# Side-chain replacements in a nanobody modelled against a bacterial HEPN domain-containing protein

The starting design is a 113-residue nanobody that sits against a largely helical, acidic face of a bacterial HEPN domain-containing protein.

Target sequence: MNFFDTFQDDLKKQRYKKAAFELHQATERFYSCLLLVLTNYKPNTHNLKLLNSLSILQDERLAEVFPQDSKFQRRRFQLLKRAYVDARYSEHYQITEEELTWLAERVRDLQALTEELCLEKIESFER

Starting design: DVQLQASGGGSVQAGGSLRLSCVASQNIFSFRTLGWYRQVPGSQRERVALILWTLTIYAGSVEGRFTISRDNAKNSIYLQMNNLKPEDSAVYYCRARNSNPYWGQGTQVTVSS

Co-folded model of the target and the binder:
Amino acid sequence: MNFFDTFQDDLKKQRYKKAAFELHQATERFYSCLLLVLTNYKPNTHNLKLLNSLSILQDERLAEVFPQDSKFQRRRFQLLKRAYVDARYSEHYQITEEELTWLAERVRDLQALTEELCLEKIESFER
Amino acid sequence: DVQLQASGGGSVQAGGSLRLSCVASQNIFSFRTLGWYRQVPGSQRERVALILWTLTIYAGSVEGRFTISRDNAKNSIYLQMNNLKPEDSAVYYCRARNSNPYWGQGTQVTVSS
């Protein structure tokens, strides 16, 4: 899946709101796949705060992907969370290339970590 | 296609240090994860350390003692192992993965008391 290629094309074309929406959709997909594999239950929600919380209950290392220790970090997670609705409908939603780049690095870490955790779970079924 | 060459294993007394190296036949910056695993006979291979995109992840038993690192210019992955214990004795394998994993041949680490 070329999520990152699509995101980078939109970033190059300065389509920042669209790029933010793509990061949200990728984040939702990675969390949902993780929860499905680990718990056999796929939440029916677009709420990244809920998905993040449910995932951390499964493995506390997932808290490191979106750190929220500083105001800077918390604001950037909120920008990602809001992208599902606000990037399409709110003229007050603004996101910079720097913020998108930082978030994309978080989403890449999420992809890698959720994939490794899913693979470990699947391997445990093989006995 | 991708070849990984691990080296740096050996015998050391408890409390000692070793540095493992793994050289890839192609650029390592394109892999989603890079890591070190270890295996003792009769057990499953276990994850020791991973480099994700910006994060590193360690097994609880080695945290604070081992450090994984990469040098993209040398296409190399390293594992600095300090304060080694007898339970760290194993064959250590490097791995690079996107969709498919690529494994090194392994290097033996033996820690005696």

All structures and binding outcomes here are computed rather than measured. Numbering runs sequentially along each chain, without an antibody scheme.

The binder's CDR2 lies over target Asp109, Ala112 and Leu113. Binder Arg32 and Thr33 in CDR1, with Arg95 and Arg97 in CDR3, gather around target Glu115 and Glu116, while framework Arg47 pairs with target Glu120. Each variant is made from the best design so far, called the parent sequence.

## 1. R32Y and Y58W

Binder Arg32 rests against target Gln111 and Ala112 and forms a salt bridge with Glu115; Tyr58 in CDR2 grazes target Arg61. Should the binder carry R32Y and Y58W, its predicted affinity falls sharply.

The binder shifts: Tyr32 only brushes target Arg108, Trp58 has no lasting partner, and Thr33 loses target Glu116. Removing the positive charge is a plausible cause, although the replacements are not separated.

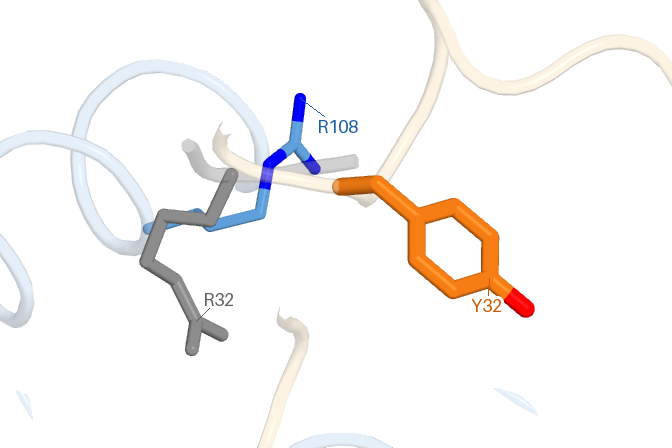
R32Y near target Arg108, with the old binder laid onto the new pose (old side chain gray, new orange, target residues blue). In every panel, a dashed line is a polar contact in that particular model; the description keeps to bonds found in a majority of the models.

## 2. T33V

Binder Thr33 lies against target Glu116 and hydrogen-bonds to it. Under T33V, the modelled interface becomes much weaker.

The binder cannot be placed reliably. Valine resembles threonine in shape but lacks its hydroxyl, which suggests that the hydrogen bond matters.

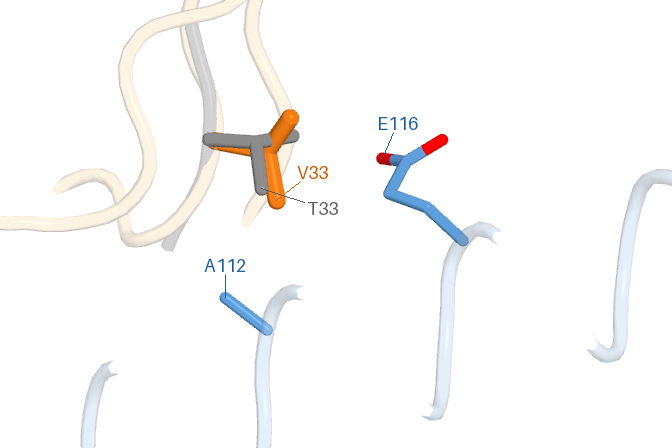
T33V laid onto the earlier pose, beside target Ala112 and Glu116.

## 3. Y58M

Binder Tyr58 makes only glancing contact with target Arg61. Next to the parent sequence, the Y58M variant is predicted to bind about equally well.

Met58 finds no consistent partner, and there was probably little to lose. The parent sequence stays.

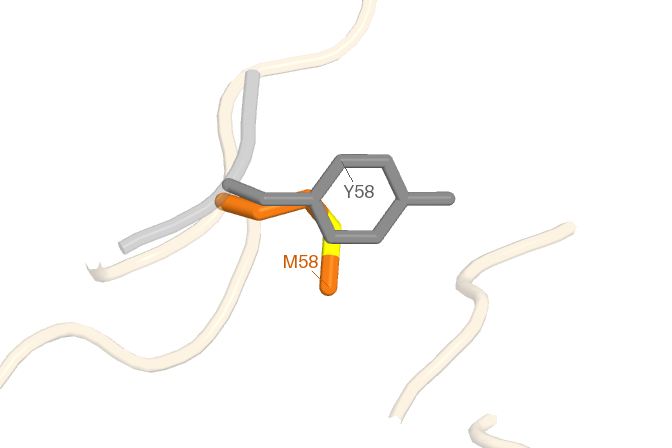
Y58M, with no target residue near enough to draw.

## 4. R32W and W53L

Binder Arg32 pairs with target Glu115, while Trp53 in CDR2 covers target Glu105, Arg108 and Asp109. With R32W and W53L, affinity is expected to drop steeply.

No dependable pose emerges. Loss of the salt bridge may contribute, but either replacement could be responsible.

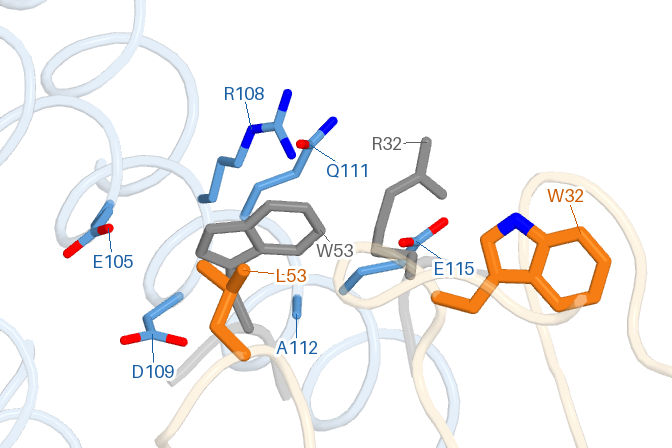
R32W and W53L laid onto the earlier pose, with target Glu105, Arg108, Asp109 and Glu115.

## 5. P101V

Binder Pro101, in CDR3, has no persistent contact with the target. Under P101V, the computed interface becomes stronger, and the replacement is carried forward.

Val101 also lacks a steady partner, so the contacts do not explain the gain. Releasing proline's backbone constraint might help the loop settle.

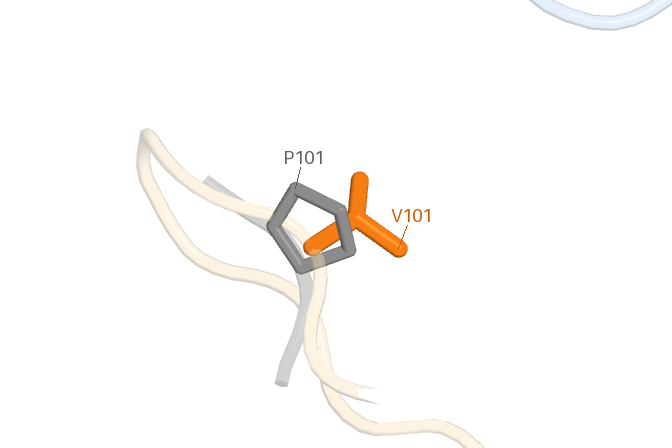
P101V, with no target residue within drawing range.

## 6. R32K and W53P

Binder Arg32 meets target Gln111, Ala112 and Glu115; binder Trp53 spans target Glu105, Arg108 and Asp109, with a backbone hydrogen bond to the last. Compared with the parent sequence, the variant with R32K and W53P is predicted to bind better, and both replacements are kept.

Lys32 preserves the Glu115 salt bridge and Ala112 contact. Pro53 gives up the hydrogen bond but fits against target Arg108, Asp109 and Ala112, and binder Ile57 gains target Leu113. CDR2 may sit more snugly, though neither replacement can be credited alone.

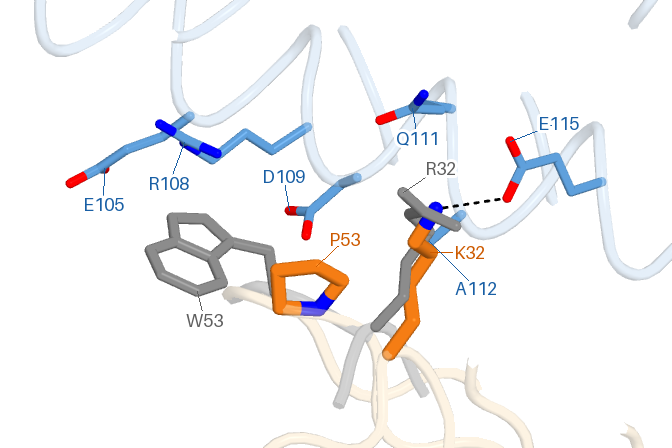
R32K and W53P among target Arg108, Asp109, Ala112 and Glu115.

## 7. K32F and P53K

Binder Lys32 pairs with target Glu115, and Pro53 adjoins target Arg108, Asp109 and Ala112. Should the binder carry K32F and P53K, its predicted affinity falls greatly.

Its placement becomes uncertain. Phenylalanine cannot form the salt bridge, and Lys53 may be repelled by target Arg108.

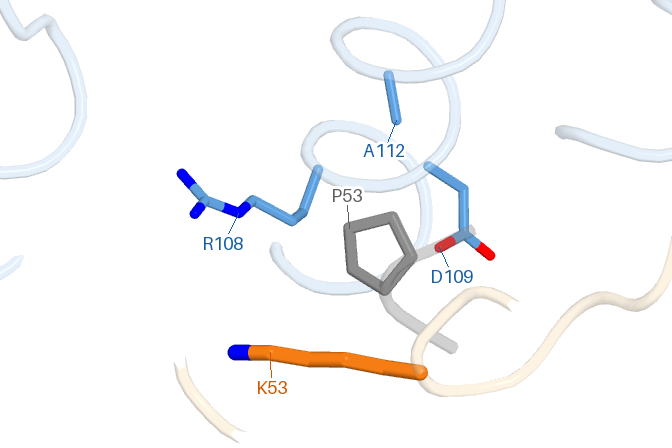
P53K beside target Arg108, Asp109 and Ala112.

## 8. R97K

Binder Arg97 forms salt bridges with target Glu115 and Glu116, hydrogen-bonds to the Ala112 backbone and leans on Leu119. Under R97K, the modelled interface weakens markedly.

Lys97 retains only the Glu115 bridge, and binder Tyr37 and Arg47 lose target Glu120 and Asp59, respectively. Charge alone appears insufficient: arginine's broad guanidinium group can engage several partners at once.

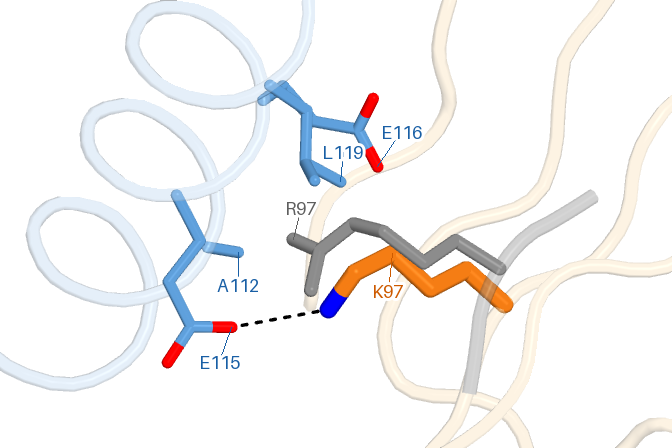
R97K with target Ala112, Glu115, Glu116 and Leu119.

## 9. K32W

Binder Lys32 touches target Ala112 and pairs with Glu115. Next to the parent sequence, the K32W variant is expected to bind far worse.

The binder adopts a different pose, with Trp32 hydrogen-bonded to target Gln8. This single replacement supports a preference for a flexible cation over a bulky aromatic ring here.

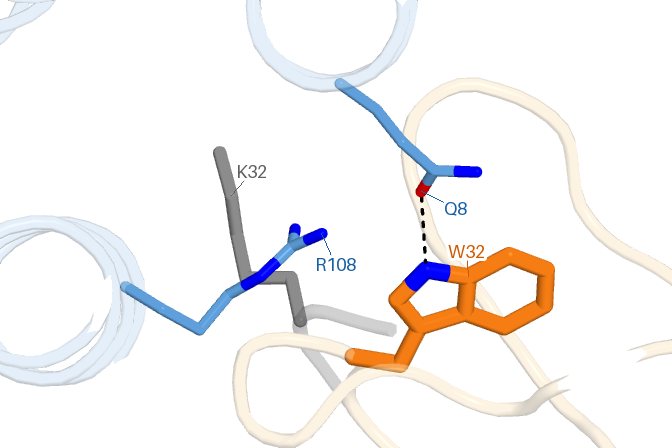
K32W with target Gln8 and Arg108, the old binder laid onto the new pose.

## 10. P53Y and T56I

Binder Pro53 contacts target Arg108, Asp109 and Ala112, while Thr56 in CDR2 skims target Glu64. With P53Y and T56I, predicted affinity holds roughly steady, and neither is kept.

Tyr53 makes the contacts of the original tryptophan, including the backbone hydrogen bond, while binder Leu52 loses target Asp109. Ile56 remains peripheral. The gains and losses may cancel.

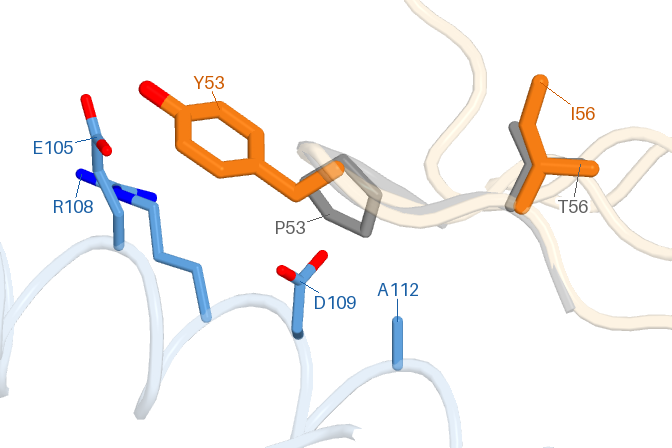
P53Y and T56I with target Glu105, Arg108, Asp109 and Ala112.

## 11. T33N and R97M

Binder Thr33 and Arg97 both engage target Ala112 and Glu116, and Arg97 also reaches Glu115 and Leu119. Under T33N and R97M, the computed interface becomes far weaker.

No convincing arrangement is found. Methionine cannot replace arginine's salt bridges, which probably accounts for part of the loss.

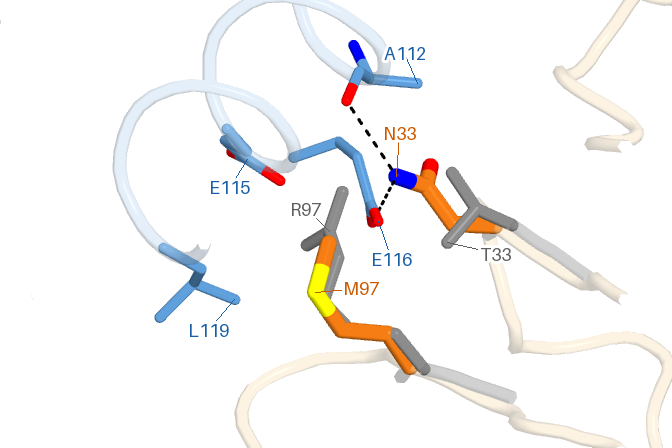
T33N and R97M near target Ala112, Glu115, Glu116 and Leu119.

## 12. I57F

Binder Ile57, in CDR2, rests on target Arg61 and Leu113. The I57F variant is predicted to bind about as well as the parent sequence, which is retained.

Phe57 keeps both contacts and adds target Glu64, but binder Tyr37 loses hydrogen bonds to target Glu116 and Glu120. Such changes elsewhere may offset the larger ring's reach.

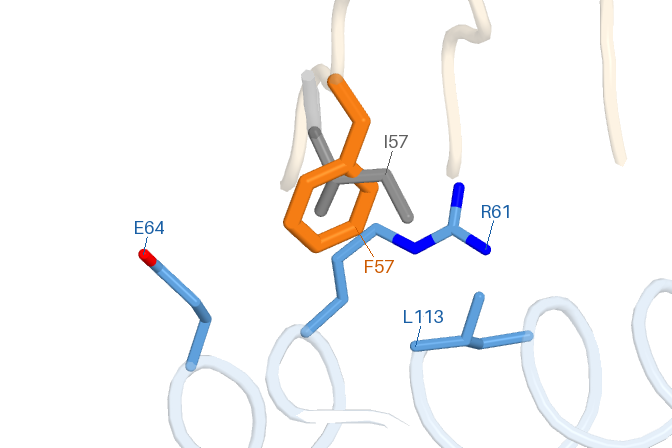
I57F beside target Arg61, Glu64 and Leu113.

## 13. P53I and R97K

Binder Pro53 sits against target Arg108, Asp109 and Ala112, and Arg97 bridges target Glu115 and Glu116. Should the binder carry P53I and R97K, its modelled affinity drops substantially.

Ile53 touches target Glu105 and Arg108 and makes a backbone hydrogen bond to Asp109. Lys97 again holds only Glu115, and binder Thr33 loses Glu116. Given variant 8, R97K could explain the decline by itself.

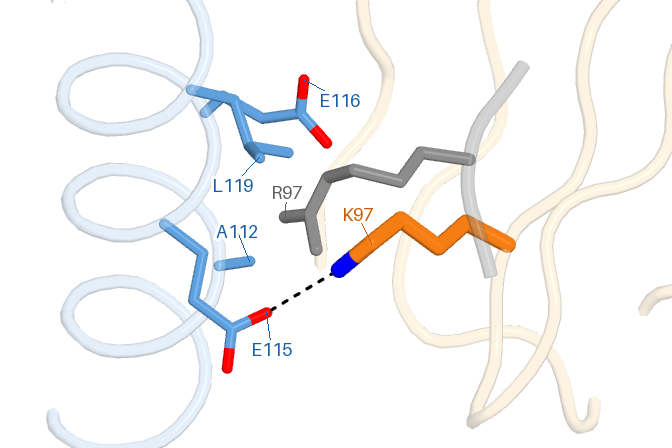
R97K among target Ala112, Glu115, Glu116 and Leu119.

## 14. T33N

Binder Thr33 nestles against target Ala112 and Glu116, hydrogen-bonding to the latter. Under T33N, the predicted interface becomes much weaker.

Asn33 hydrogen-bonds to Glu116 and the Ala112 backbone but loses the close packing, and binder Lys32 parts from Ala112. Together with T33V, this suggests that both threonine's branched shape and its hydroxyl are needed.

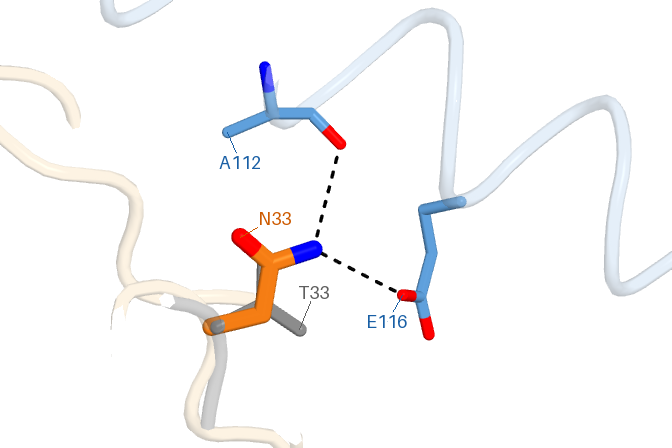
T33N beside target Ala112 and Glu116.

## 15. L52Y and T54S

In CDR2, Leu52 lies against target Asp109, Ala112 and Leu113, while Thr54 touches target Glu105 and hydrogen-bonds to Arg106 and Asp109. Relative to the parent sequence, the variant with L52Y and T54S is computed to bind far worse.

Its pose is unresolved. Serine keeps a hydroxyl, so crowding by tyrosine seems the likelier cause, though neither is tested alone.

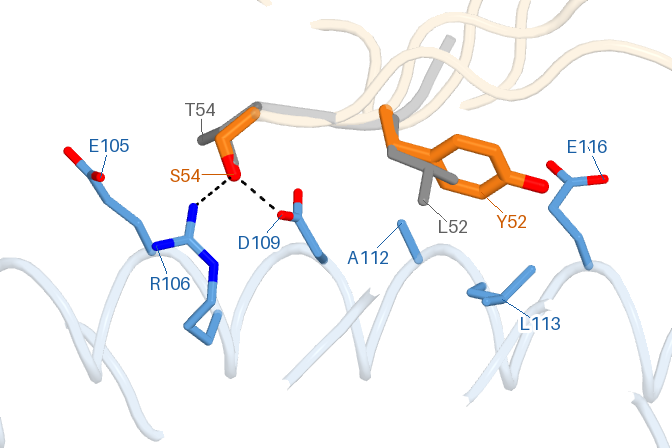
L52Y and T54S with target Arg106, Asp109, Ala112 and Leu113.

## 16. R95G

Binder Arg95 forms salt bridges with target Glu116 and Glu123. With R95G, expected affinity falls sharply.

Gly95 makes no lasting contact, and the binder docks differently. The lost charge pairs, and perhaps a looser CDR3 backbone, are likely reasons.

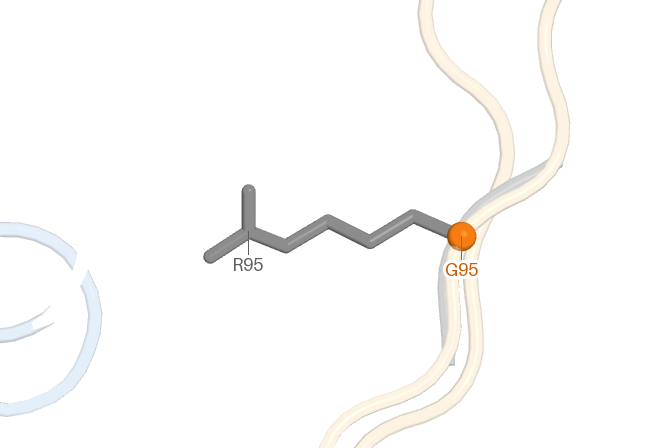
R95G, with the old binder laid onto the new pose and no target residue close enough to show.

## 17. T56I and N98D

Binder Thr56 grazes target Glu64, and Asn98 in CDR3 has no regular partner. Under T56I and N98D, the modelled interface becomes neither appreciably stronger nor weaker, and the parent sequence stands.

Ile56 still only brushes Glu64 and Asp98 remains unengaged, so both positions appear peripheral.

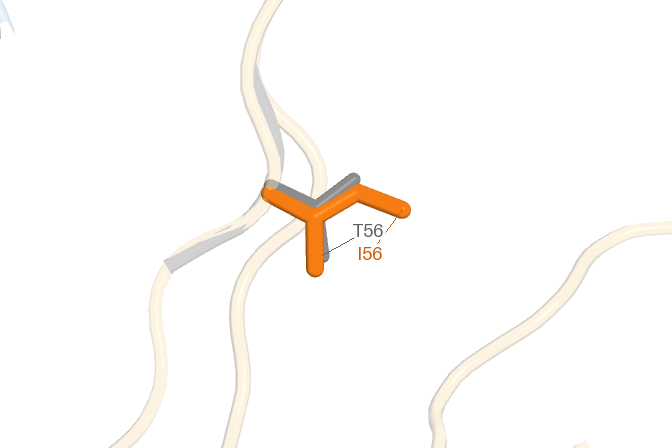
T56I, with no target residue near enough to draw.

## 18. L55F and V101I

Leu55 in CDR2 touches target Asp109 and makes a backbone hydrogen bond to it; binder Val101 skims target Leu119 and Glu123. Next to the parent sequence, the variant with L55F and V101I is predicted to bind much worse.

Phe55 contacts target Glu64, Val65 and Asp109 without the hydrogen bond, and Ile101 brushes only Leu119. Binder Tyr37 and Arg47 lose target Glu120 and Asp59, respectively. Added bulk at either position may unseat these polar contacts.

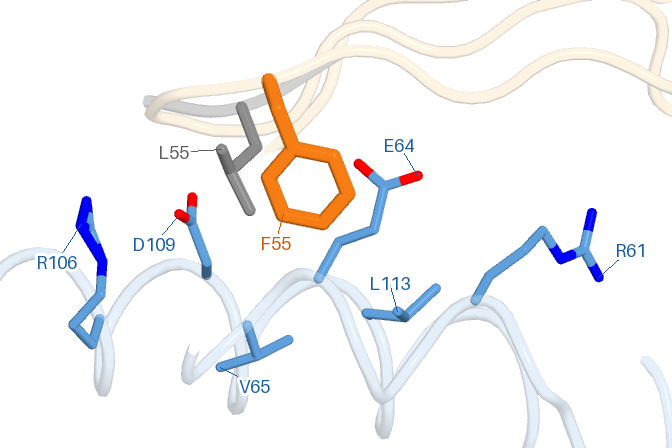
L55F among target Arg61, Glu64, Val65 and Asp109.

## The final design and what the target favors

The best design carries R32K, W53P and P101V, and is predicted to bind far better than the starting design, with a confidently modelled interface.

Final sequence: DVQLQASGGGSVQAGGSLRLSCVASQNIFSFKTLGWYRQVPGSQRERVALILPTLTIYAGSVEGRFTISRDNAKNSIYLQMNNLKPEDSAVYYCRARNSNVYWGQGTQVTVSS

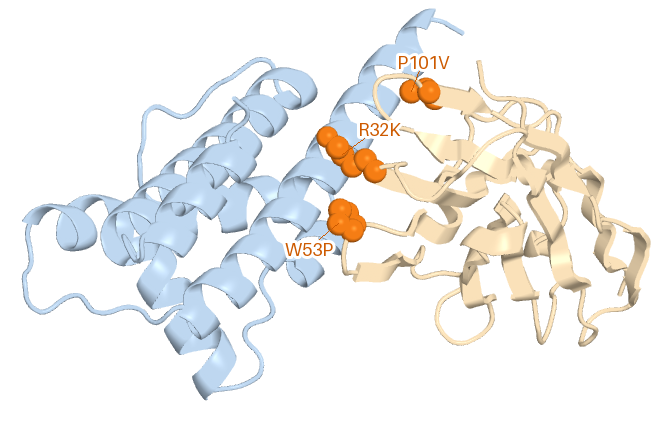
The final complex, with the target pale blue, the binder pale orange and the side chains changed from the start as orange spheres.

The predictions favor positive binder side chains facing target Glu115, Glu116 and Glu123: arginine at 95, arginine rather than lysine at 97, and lysine or arginine at 32. At 33 they favor threonine, which combines close packing with a hydrogen bond to target Glu116. In the final model, framework Tyr37 and Arg47 also hold target Glu120, and framework Glu63 pairs with target Arg61.

In CDR2, the favored arrangement has Leu52 against target Ala112 and Leu113, with Thr54 and the Leu55 backbone hydrogen-bonded to target Asp109. Binder position 53 accommodates proline or an aromatic ring, 56, 57, 58 and 98 tolerate the replacements tried, and valine is preferred to proline at 101.

The predictions argue against aromatic residues at 32, against valine or asparagine at 33, and against giving up either CDR3 arginine. Extra bulk at 52 or 55 also looks unfavorable, although that evidence comes only from paired replacements.